The target is a PemK/MazF family toxin from a type II toxin-antitoxin system of Lactobacillaceae. Its binding site here spans several strands, the neighboring loops and a helical stretch near the C-terminus.

The target sequence is: MKIFIANVSFDEQPNTTKRRPALVVAYNNQYVTAFKITSKFGSKSRSIQSTYFPILEWKKAGLYKASYVDTHKLYQISANAVFKRPPIGELTSNDVARLKLFIQKPTNISDES

The binder is a nanobody, which starts as: EVQLQASGGGLVQAGGSLRLSCAASGSDSLLVYMAWYRQSPGKERELVAKSIIRKLSYADSVKGRFTISNDAAKNTVDLQMNSLKPEDTAVYYCNASSGPSADPGYPGINVWGQGTQVTVSS

Co-folded model of the target and the binder:
Amino acid sequence: MKIFIANVSFDEQPNTTKRRPALVVAYNNQYVTAFKITSKFGSKSRSIQSTYFPILEWKKAGLYKASYVDTHKLYQISANAVFKRPPIGELTSNDVARLKLFIQKPTNISDES
Amino acid sequence: EVQLQASGGGLVQAGGSLRLSCAASGSDSLLVYMAWYRQSPGKERELVAKSIIRKLSYADSVKGRFTISNDAAKNTVDLQMNSLKPEDTAVYYCNASSGPSADPGYPGINVWGQGTQVTVSS
């Protein structure tokens, strides 16, 4: 799973986007499906914090500081916008395995749909 | 190539319990959506329970009676069905996707398992 810089909306300000690392989960010719990567943890609710996956080997992944995969929301982004530039890095195989286990563990987050 | 295999169906009397299991094999992809659907004769397939990125939800008709869970070590998604009613009689299907729904328009994997029959006698 490769990491790209992409425009991703803020949870607090959904009409505002910021360029930040995004973990690409799947893609086709039109769209990328991705998680947001962030180094900000403490400003989130405890419910949202429980969805933050700590990247253990963030330096090897090409990140400059300790970072989390924000799994509370999955973004669909234009493939053209994401793939204009090369990836900045890639999760290690160890962190991919850890993320798969993390994703499959249910939480007490309320269903939003 | 991802393959899903559903099992655990059978005949049970009303008020009884069954546990369905859906085993995934051959996938290195991140599966973020897992769900159980059911289809009664003459009706459309309907969603029963889903797990999206660690969030669980249920159809109103099964809330409090059914529980979806997963076992990452066995790579299975299970449906525990309690207090079964004749209306729960259906073929049950599991679905898994790398997108946030069963909609095949999302990029990545979207696969369906074979159905397993659940029959609840009155």
């Amino acid at each position: 799973m490769k990491i790209f810089i992409a425009n991703v909306s803020f949870d607090e300000q959904p009409n505002t986007t910021k360029r930040r690392p995004a973990l690409v989960v799947a893609y086709n010719n039109q769209y990328v499906t991705a998680f947001k990567i962030t180094s900000k943890f403490g400003s989130k609710s405890r419910s949202i914090q429980s969805t933050y996956f700590p990247i253990l080997e963030w330096k090897k992944a090409g990140l400059y500081k300790a970072s989390y995969v924000d799994t509370h929301k999955l973004y669909q982004i234009s493939a053209n916008a994401v793939f204009k530039r090369p990836p900045i890095g890639e999760l290690t195989s160890n962190d991919v395995a850890r993320l798969k286990l993390f994703i499959q563990k249910p939480t007490n987050i309320s269903d939003e749909s | 190539e991802v393959q899903l295999q559903a099992s655990g169906g059978g005949l049970v009397q009303a008020g009884g319990s069954l546990r369905l299991s859906c085993a995934a094999s051959g996938s290195d992809s991140l599966l973020v959506y897992m769900a159980w659907y059911r289809q009664s004769p003459g009706k459309e397939r309907e969603l029963v329970a889903k797990s999206i990125i660690r969030k669980l939800s249920y159809a109103d008709s099964v809330k409090g009676r059914f529980t979806i869970s997963n076992d990452a070590a066995k790579n299975t998604v299970d449906l525990q069905m309690n207090s079964l009613k004749p209306e729960d009689t259906a073929v049950y299907y599991c679905n898994a996707s790398s997108g946030p729904s069963a909609d095949p328009g999302y990029p990545g994997i979207n696969v369906w398992g074979q159905g397993t029959q659940v029959t609840v006698s009155s």

Every structure and binding effect described here comes from calculation, not experiment. Residues are numbered sequentially along each chain, not by an antibody scheme. Each mutant is made from, and compared with, the working design, meaning the best one so far.

R54L/G108V: good idea or bad idea for binding? Bad idea; predicted binding drops sharply. The binder's R54, in CDR2, hydrogen-bonds to the backbone of target S50, F102, K105 and T107, while its G108, in CDR3, grazes target A26 and Y27. Leucine has no side-chain donors, and valine restricts a flexible position. Either could hurt, but the mutant has no reliable pose to inspect.

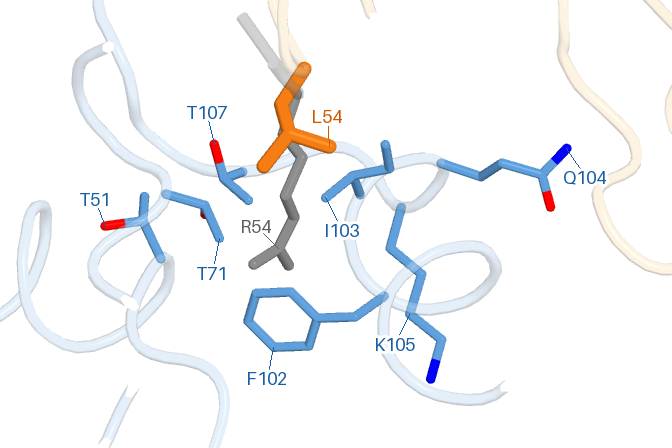
R54L near target F102, K105 and T107, with the old side chain gray, the new one orange and target residues blue. Each close-up shows one of several predicted models, with close polar atoms joined by dashes; the text counts only contacts that most of the models share.

Would S29N/P100V be a step backward for this binder? Yes, modelled binding worsens. The binder's S29, in CDR1, brushes target K100, and its P100, in CDR3, rests on target L74. Valine is also nonpolar but lacks the ring that may shape this loop. The mutant's placement is uncertain, and so is the culprit.

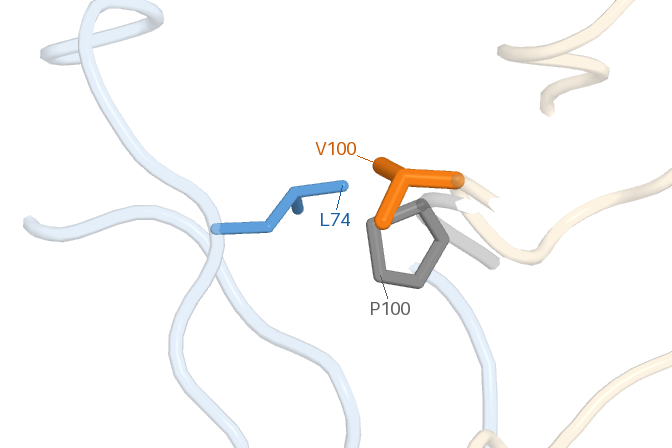
P100V beside target L74.

Does G99T reduce the binder's affinity for the target? Yes, it is predicted to. The binder's G99, in CDR3, only skims target L74. No dependable pose emerges, but a branched side chain may crowd this spot or prevent a bend that glycine allows.

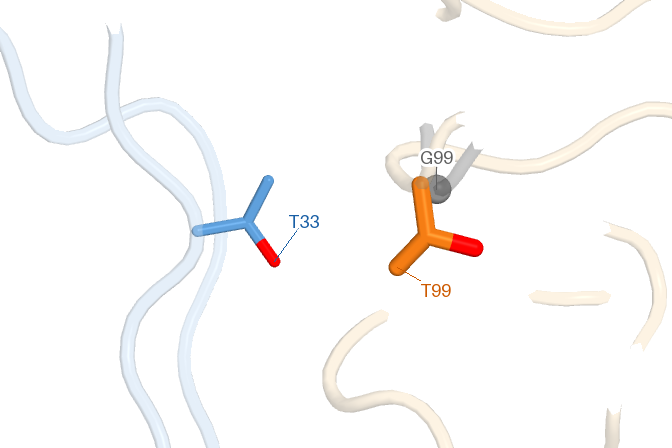
G99T beside target T33.

Good or bad for binding: I53V/S98F? Very bad, by prediction. The binder's I53, in CDR2, lies against target F35, T71 and L74, and its S98, in CDR3, sits lightly on target V25, A26, T33 and L74. Valine shortens one side chain while phenylalanine greatly enlarges the other. Without a trustworthy pose, a gap and a clash are both possible.

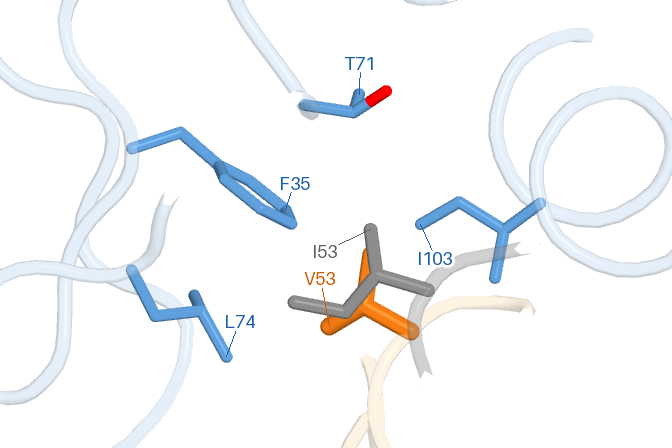
I53V among target F35, T71, L74 and I103.

Is it correct to say that R54D/P100F outperforms the working design? Incorrect; it is expected to bind far worse, and it cannot be placed reliably. On the binder, aspartate lacks arginine's reach and its donors for the target backbone, and phenylalanine replaces the compact proline next to target L74. Both are plausible costs.

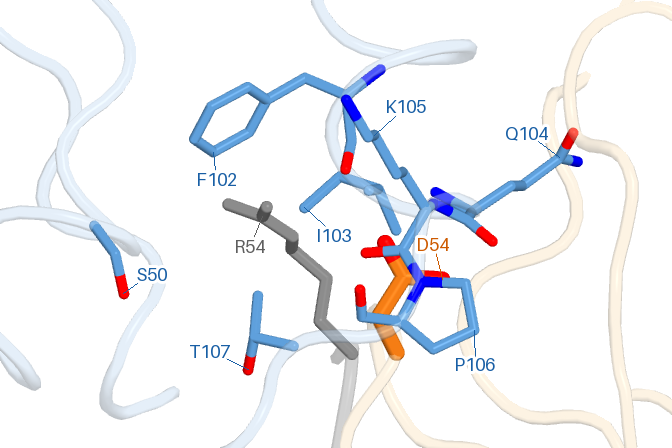
R54D laid onto the earlier design's pose, near target S50, F102, K105 and T107.

Is D28N/I52F a good idea or a bad one? A good one; predicted affinity rises. Binder residue 28, in CDR1, keeps its backbone hydrogen bond to target K100, which needs no side-chain charge. In CDR2, F52 just reaches target L74, where isoleucine made no steady contact, and the binder's P107 gains target T33. Nonpolar packing may improve, though neither substitution can be credited alone. This becomes the working design.

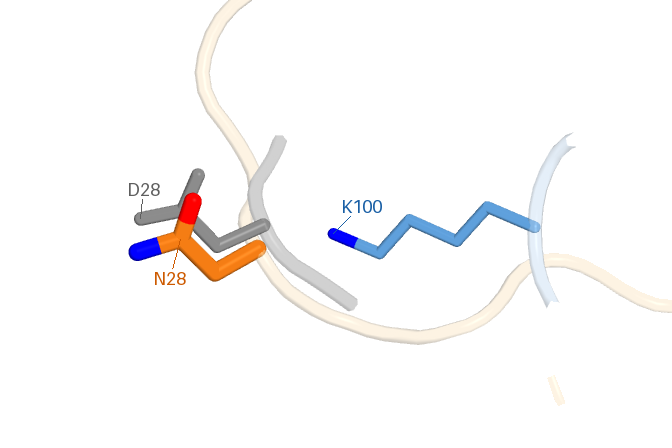
D28N beside target K100.

Would R54H/P107N set the binder back? Yes, a long way in the prediction. The binder's H54 keeps a hydrogen bond to the target K105 backbone and adds one to T71, but drops those to S50 and F102. In CDR3, P107 lay against target A26, Y27, N28, Y31 and T33, whereas asparagine holds no steady contact. New contacts from binder L30 to target L99 and binder M34 to target Q104 apparently cannot compensate.

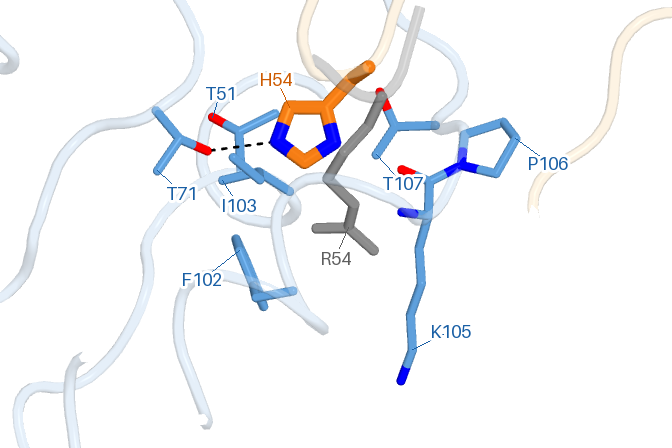
R54H among target T51, T71, F102 and K105.

Does I53N/S98Y lower affinity? Yes, the computed drop is large. The binder's I53 now nestles against target F35, T71 and I103, a mostly nonpolar patch that would poorly satisfy asparagine's amide. Tyrosine meanwhile puts a large ring at binder position 98. The pose is too uncertain to tell these effects apart.

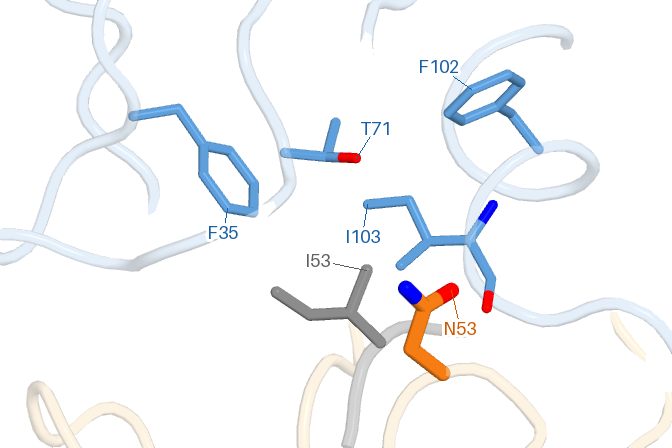
I53N near target F35, T71, F102 and I103.

Good or bad for binding: R54K/S98I? Bad, and by a wide predicted margin, with no credible pose. Lysine keeps the charge at binder position 54 but lacks arginine's flat array of donors for the target backbone. Isoleucine adds branched bulk near target V25 and A26, so the loss cannot be pinned on lysine.

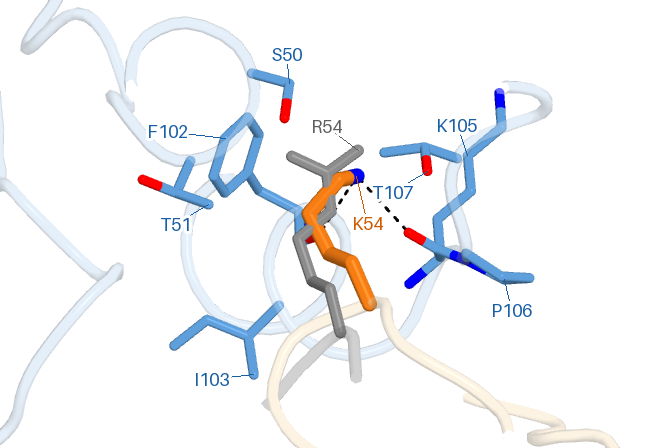
R54K near target S50, F102, K105 and T107.

Is it correct that L56K/P100V beats the working design? Incorrect; its modelled binding is far poorer. The binder's L56, in CDR2, now grazes target D111, and its P100 grazes target L74. Lysine might pair with that aspartate, but no settled pose supports this. All three mutants lacking P100 have fared worse, hinting at a role in loop shape, though each carries a second substitution.

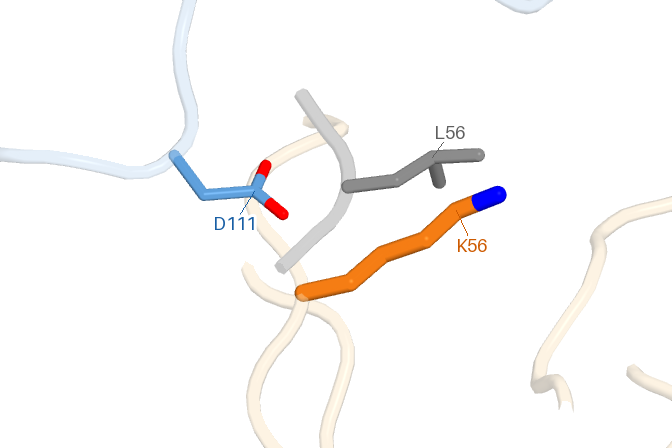
L56K beside target D111.

How about P107V, good idea or bad? Bad; predicted binding falls. Valine contacts target Y27 and forms a backbone hydrogen bond with it, which proline cannot donate, but gives up target A26, N28, Y31 and T33. Other contacts shift both ways, including the loss of binder Y106 on target Q76. Proline's broad fit seems worth more than the added bond.

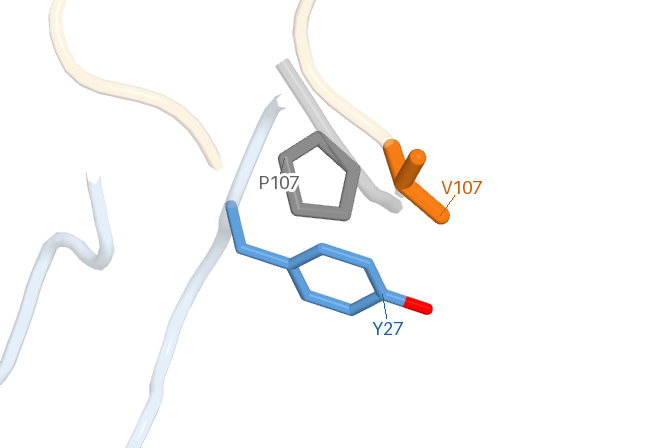
P107V beside target Y27, with the old binder laid onto the new pose.

Would K55L be a step backward? Yes, a large one in the model. In the working design, the binder's K55, in CDR2, forms a salt bridge with target E112 and a hydrogen bond to the target H72 backbone. Leucine's side chain can do neither, which probably explains the loss, although the mutant's own pose is unresolved.

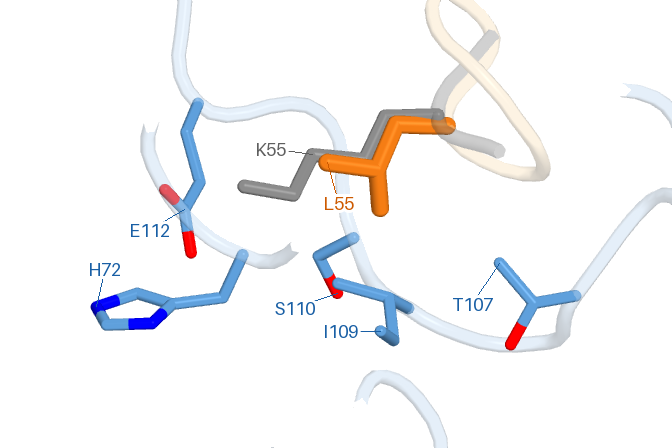
K55L laid onto the earlier design's pose, near target H72 and E112.

Does R54H/S98H reduce affinity? No, predicted affinity stays about the same, and the working design is kept. The binder's H54 hydrogen-bonds to target T71 and the backbones of K105 and T107, while its H98 settles against target V25 and A26. Arginine is therefore replaceable in this setting, perhaps because histidine also donates hydrogen bonds. That points to P107N in the earlier R54H loss, unless H98 is compensating here.

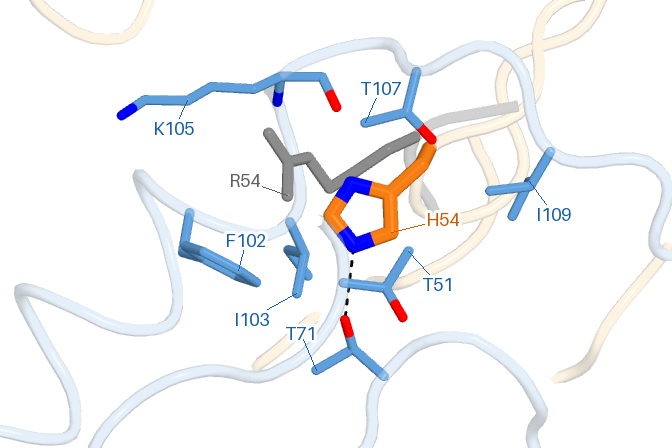
R54H near target T51, T71, K105 and T107.

Good or bad for binding: Y106G? Bad, the prediction says. The binder's Y106, in CDR3, leans on target Q76, while glycine merely brushes target N28. The binder's own N28 also loses its backbone bond to target K100. Removing the ring likely costs packing and loosens the loop.

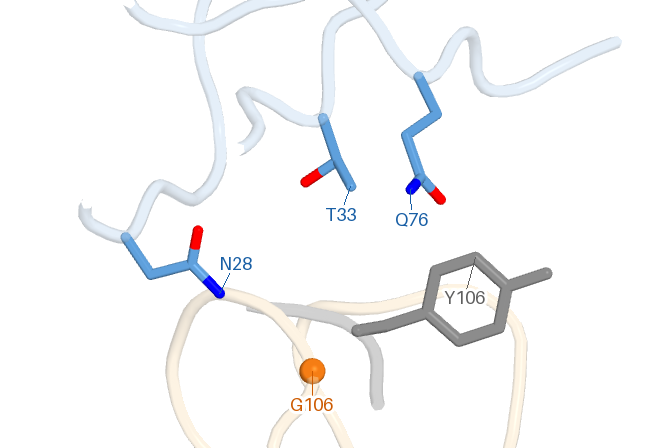
Y106G near target N28, T33 and Q76.

Is it correct to say that M34R outperforms the working design? Correct; it is predicted to bind better and becomes the working design. Binder position 34, in CDR1, only skims target Q104 with either side chain. Arginine is charged and more polar than methionine, but the contacts do not explain the gain.

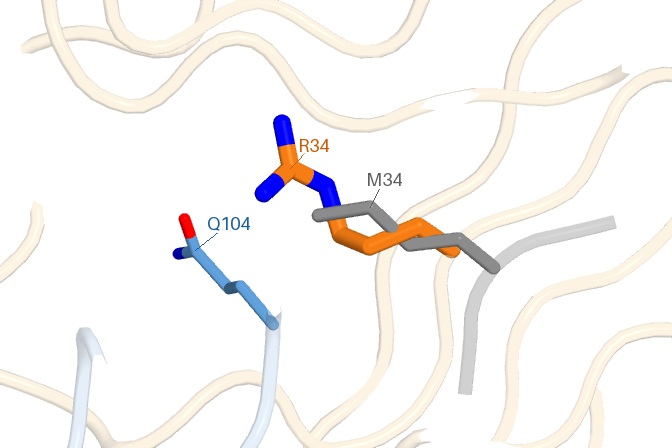
M34R beside target Q104.

S29P/K55G: good idea or bad idea? Bad idea; expected binding falls steeply, and no clear pose remains. The binder's S29 grazes target K100, and its K55 now only grazes target E112. Proline may distort CDR1, while glycine removes a positive charge and loosens CDR2. The result fits a preference for lysine without isolating it.

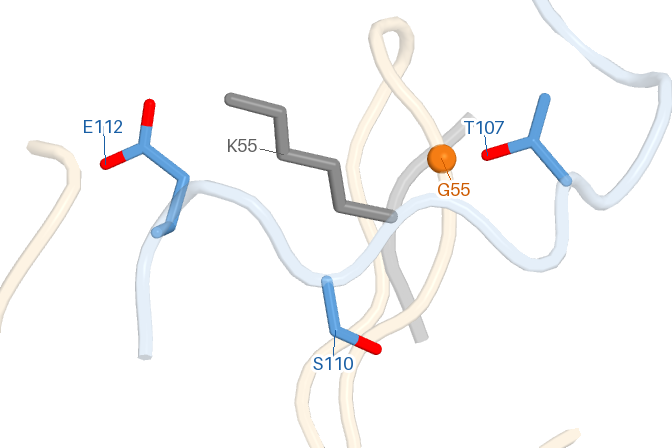
K55G near target T107, S110 and E112.

Would S98T/I109V be a step backward? No, a predicted step forward, and both substitutions join the working design. The binder's T98 keeps serine's hydroxyl and its light contact with target V25, A26, T33 and L74. Binder position 109, in CDR3, has no steady target contact before or after. With contacts unchanged, the source of the gain is unclear.

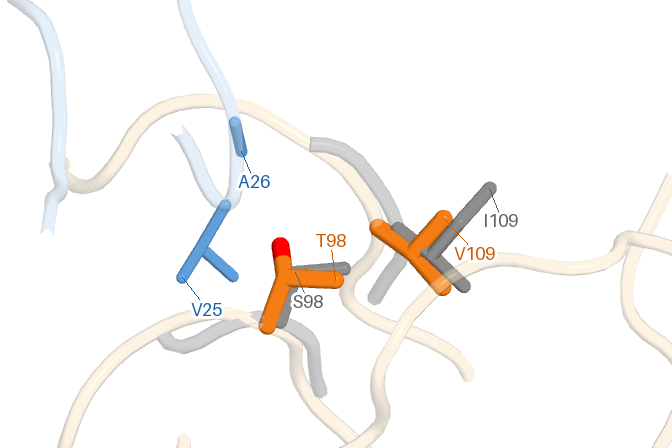
S98T/I109V with target V25 and A26.

Does L56F/T98Y reduce affinity? Yes, greatly, as computed. The binder's L56 currently rests on target P106, as does its replacement. Binder Y98 presses on target A26 in place of threonine's wider, lighter contact, and binder P107 loses target T33. The large ring may displace CDR3, though L56F could also contribute.

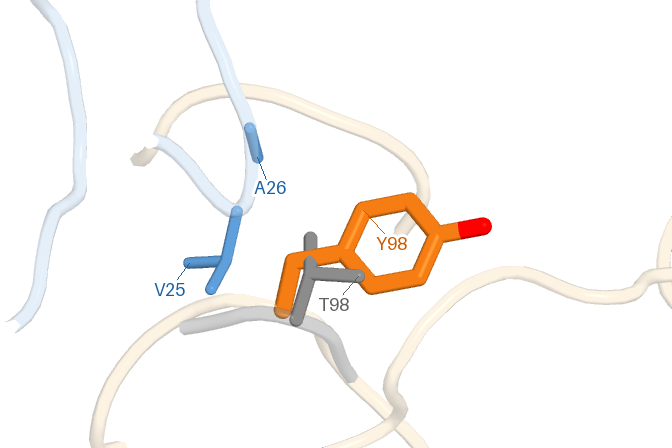
T98Y beside target V25 and A26.

Good or bad for binding: A102G? Neither; predicted binding is about level, so the working design stays. Neither side of this swap in the binder's CDR3 makes steady target contact, which may be why the methyl group matters little. Binder Y106 does slip off target Q76, so that contact alone may not explain the Y106G loss.

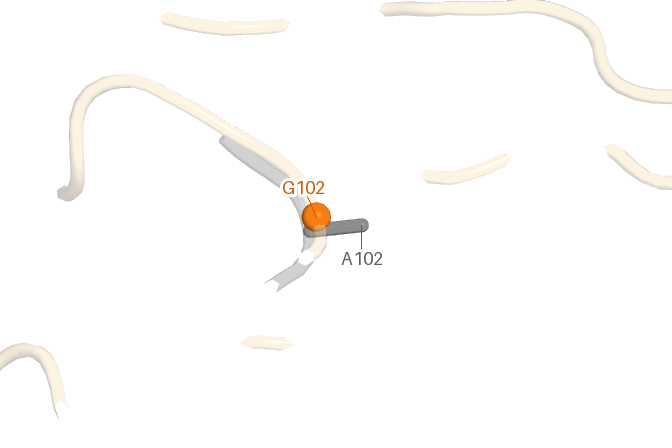
A102G, with no target residue close enough to be drawn.

The best design overall carries D28N/M34R/I52F/S98T/I109V. It is predicted to bind far better than the starting nanobody, with a confidently modelled interface.

Its sequence is: EVQLQASGGGLVQAGGSLRLSCAASGSNSLLVYRAWYRQSPGKERELVAKSFIRKLSYADSVKGRFTISNDAAKNTVDLQMNSLKPEDTAVYYCNASTGPSADPGYPGVNVWGQGTQVTVSS

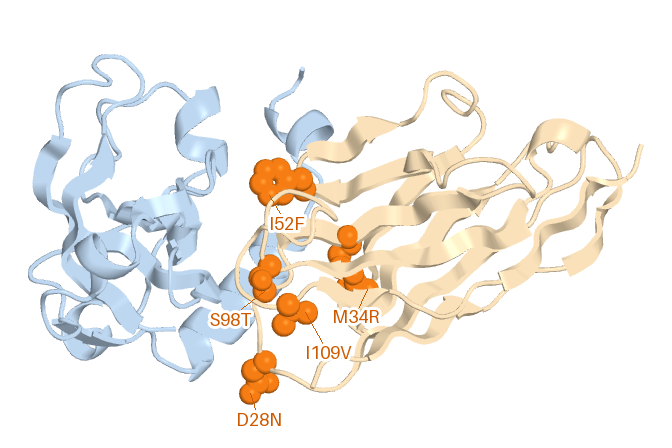
The final complex, with the target pale blue, the binder pale orange and the side chains that differ from the start as orange spheres.

What does this target want from a binder? The predictions favor a hydrogen-bond donor at binder position 54 for the target backbone around F102 to T107: arginine, or histidine when paired with H98. They favor lysine at binder position 55, near target E112. In CDR3, they favor P107 across target A26, Y27, N28, Y31 and T33, along with Y106 and G99.

Nonpolar side chains carry much of the remaining modelled interface. Binder L30 meets target M1, V25, L99, K100 and I103; binder V32 and I53 meet target F35; binder F52 meets target L74; and binder L56 meets target P106. The binder's N28 backbone bonds to target K100, and its framework N70 to the target Q104 backbone. Of these, L30, V32 and N70 are never varied. R34 is favored for reasons the contacts do not reveal.

The predictions argue against G99T, K55L, Y106G and P107V, each of which loses on its own. With less certainty, because these come only in pairs, they discourage replacing binder I53, L56 or P100, or putting leucine, aspartate or lysine at position 54. At binder position 98, a small hydroxyl side chain looks safest and histidine can be tolerated, while phenylalanine, tyrosine and isoleucine appear only in mutants predicted to bind far worse.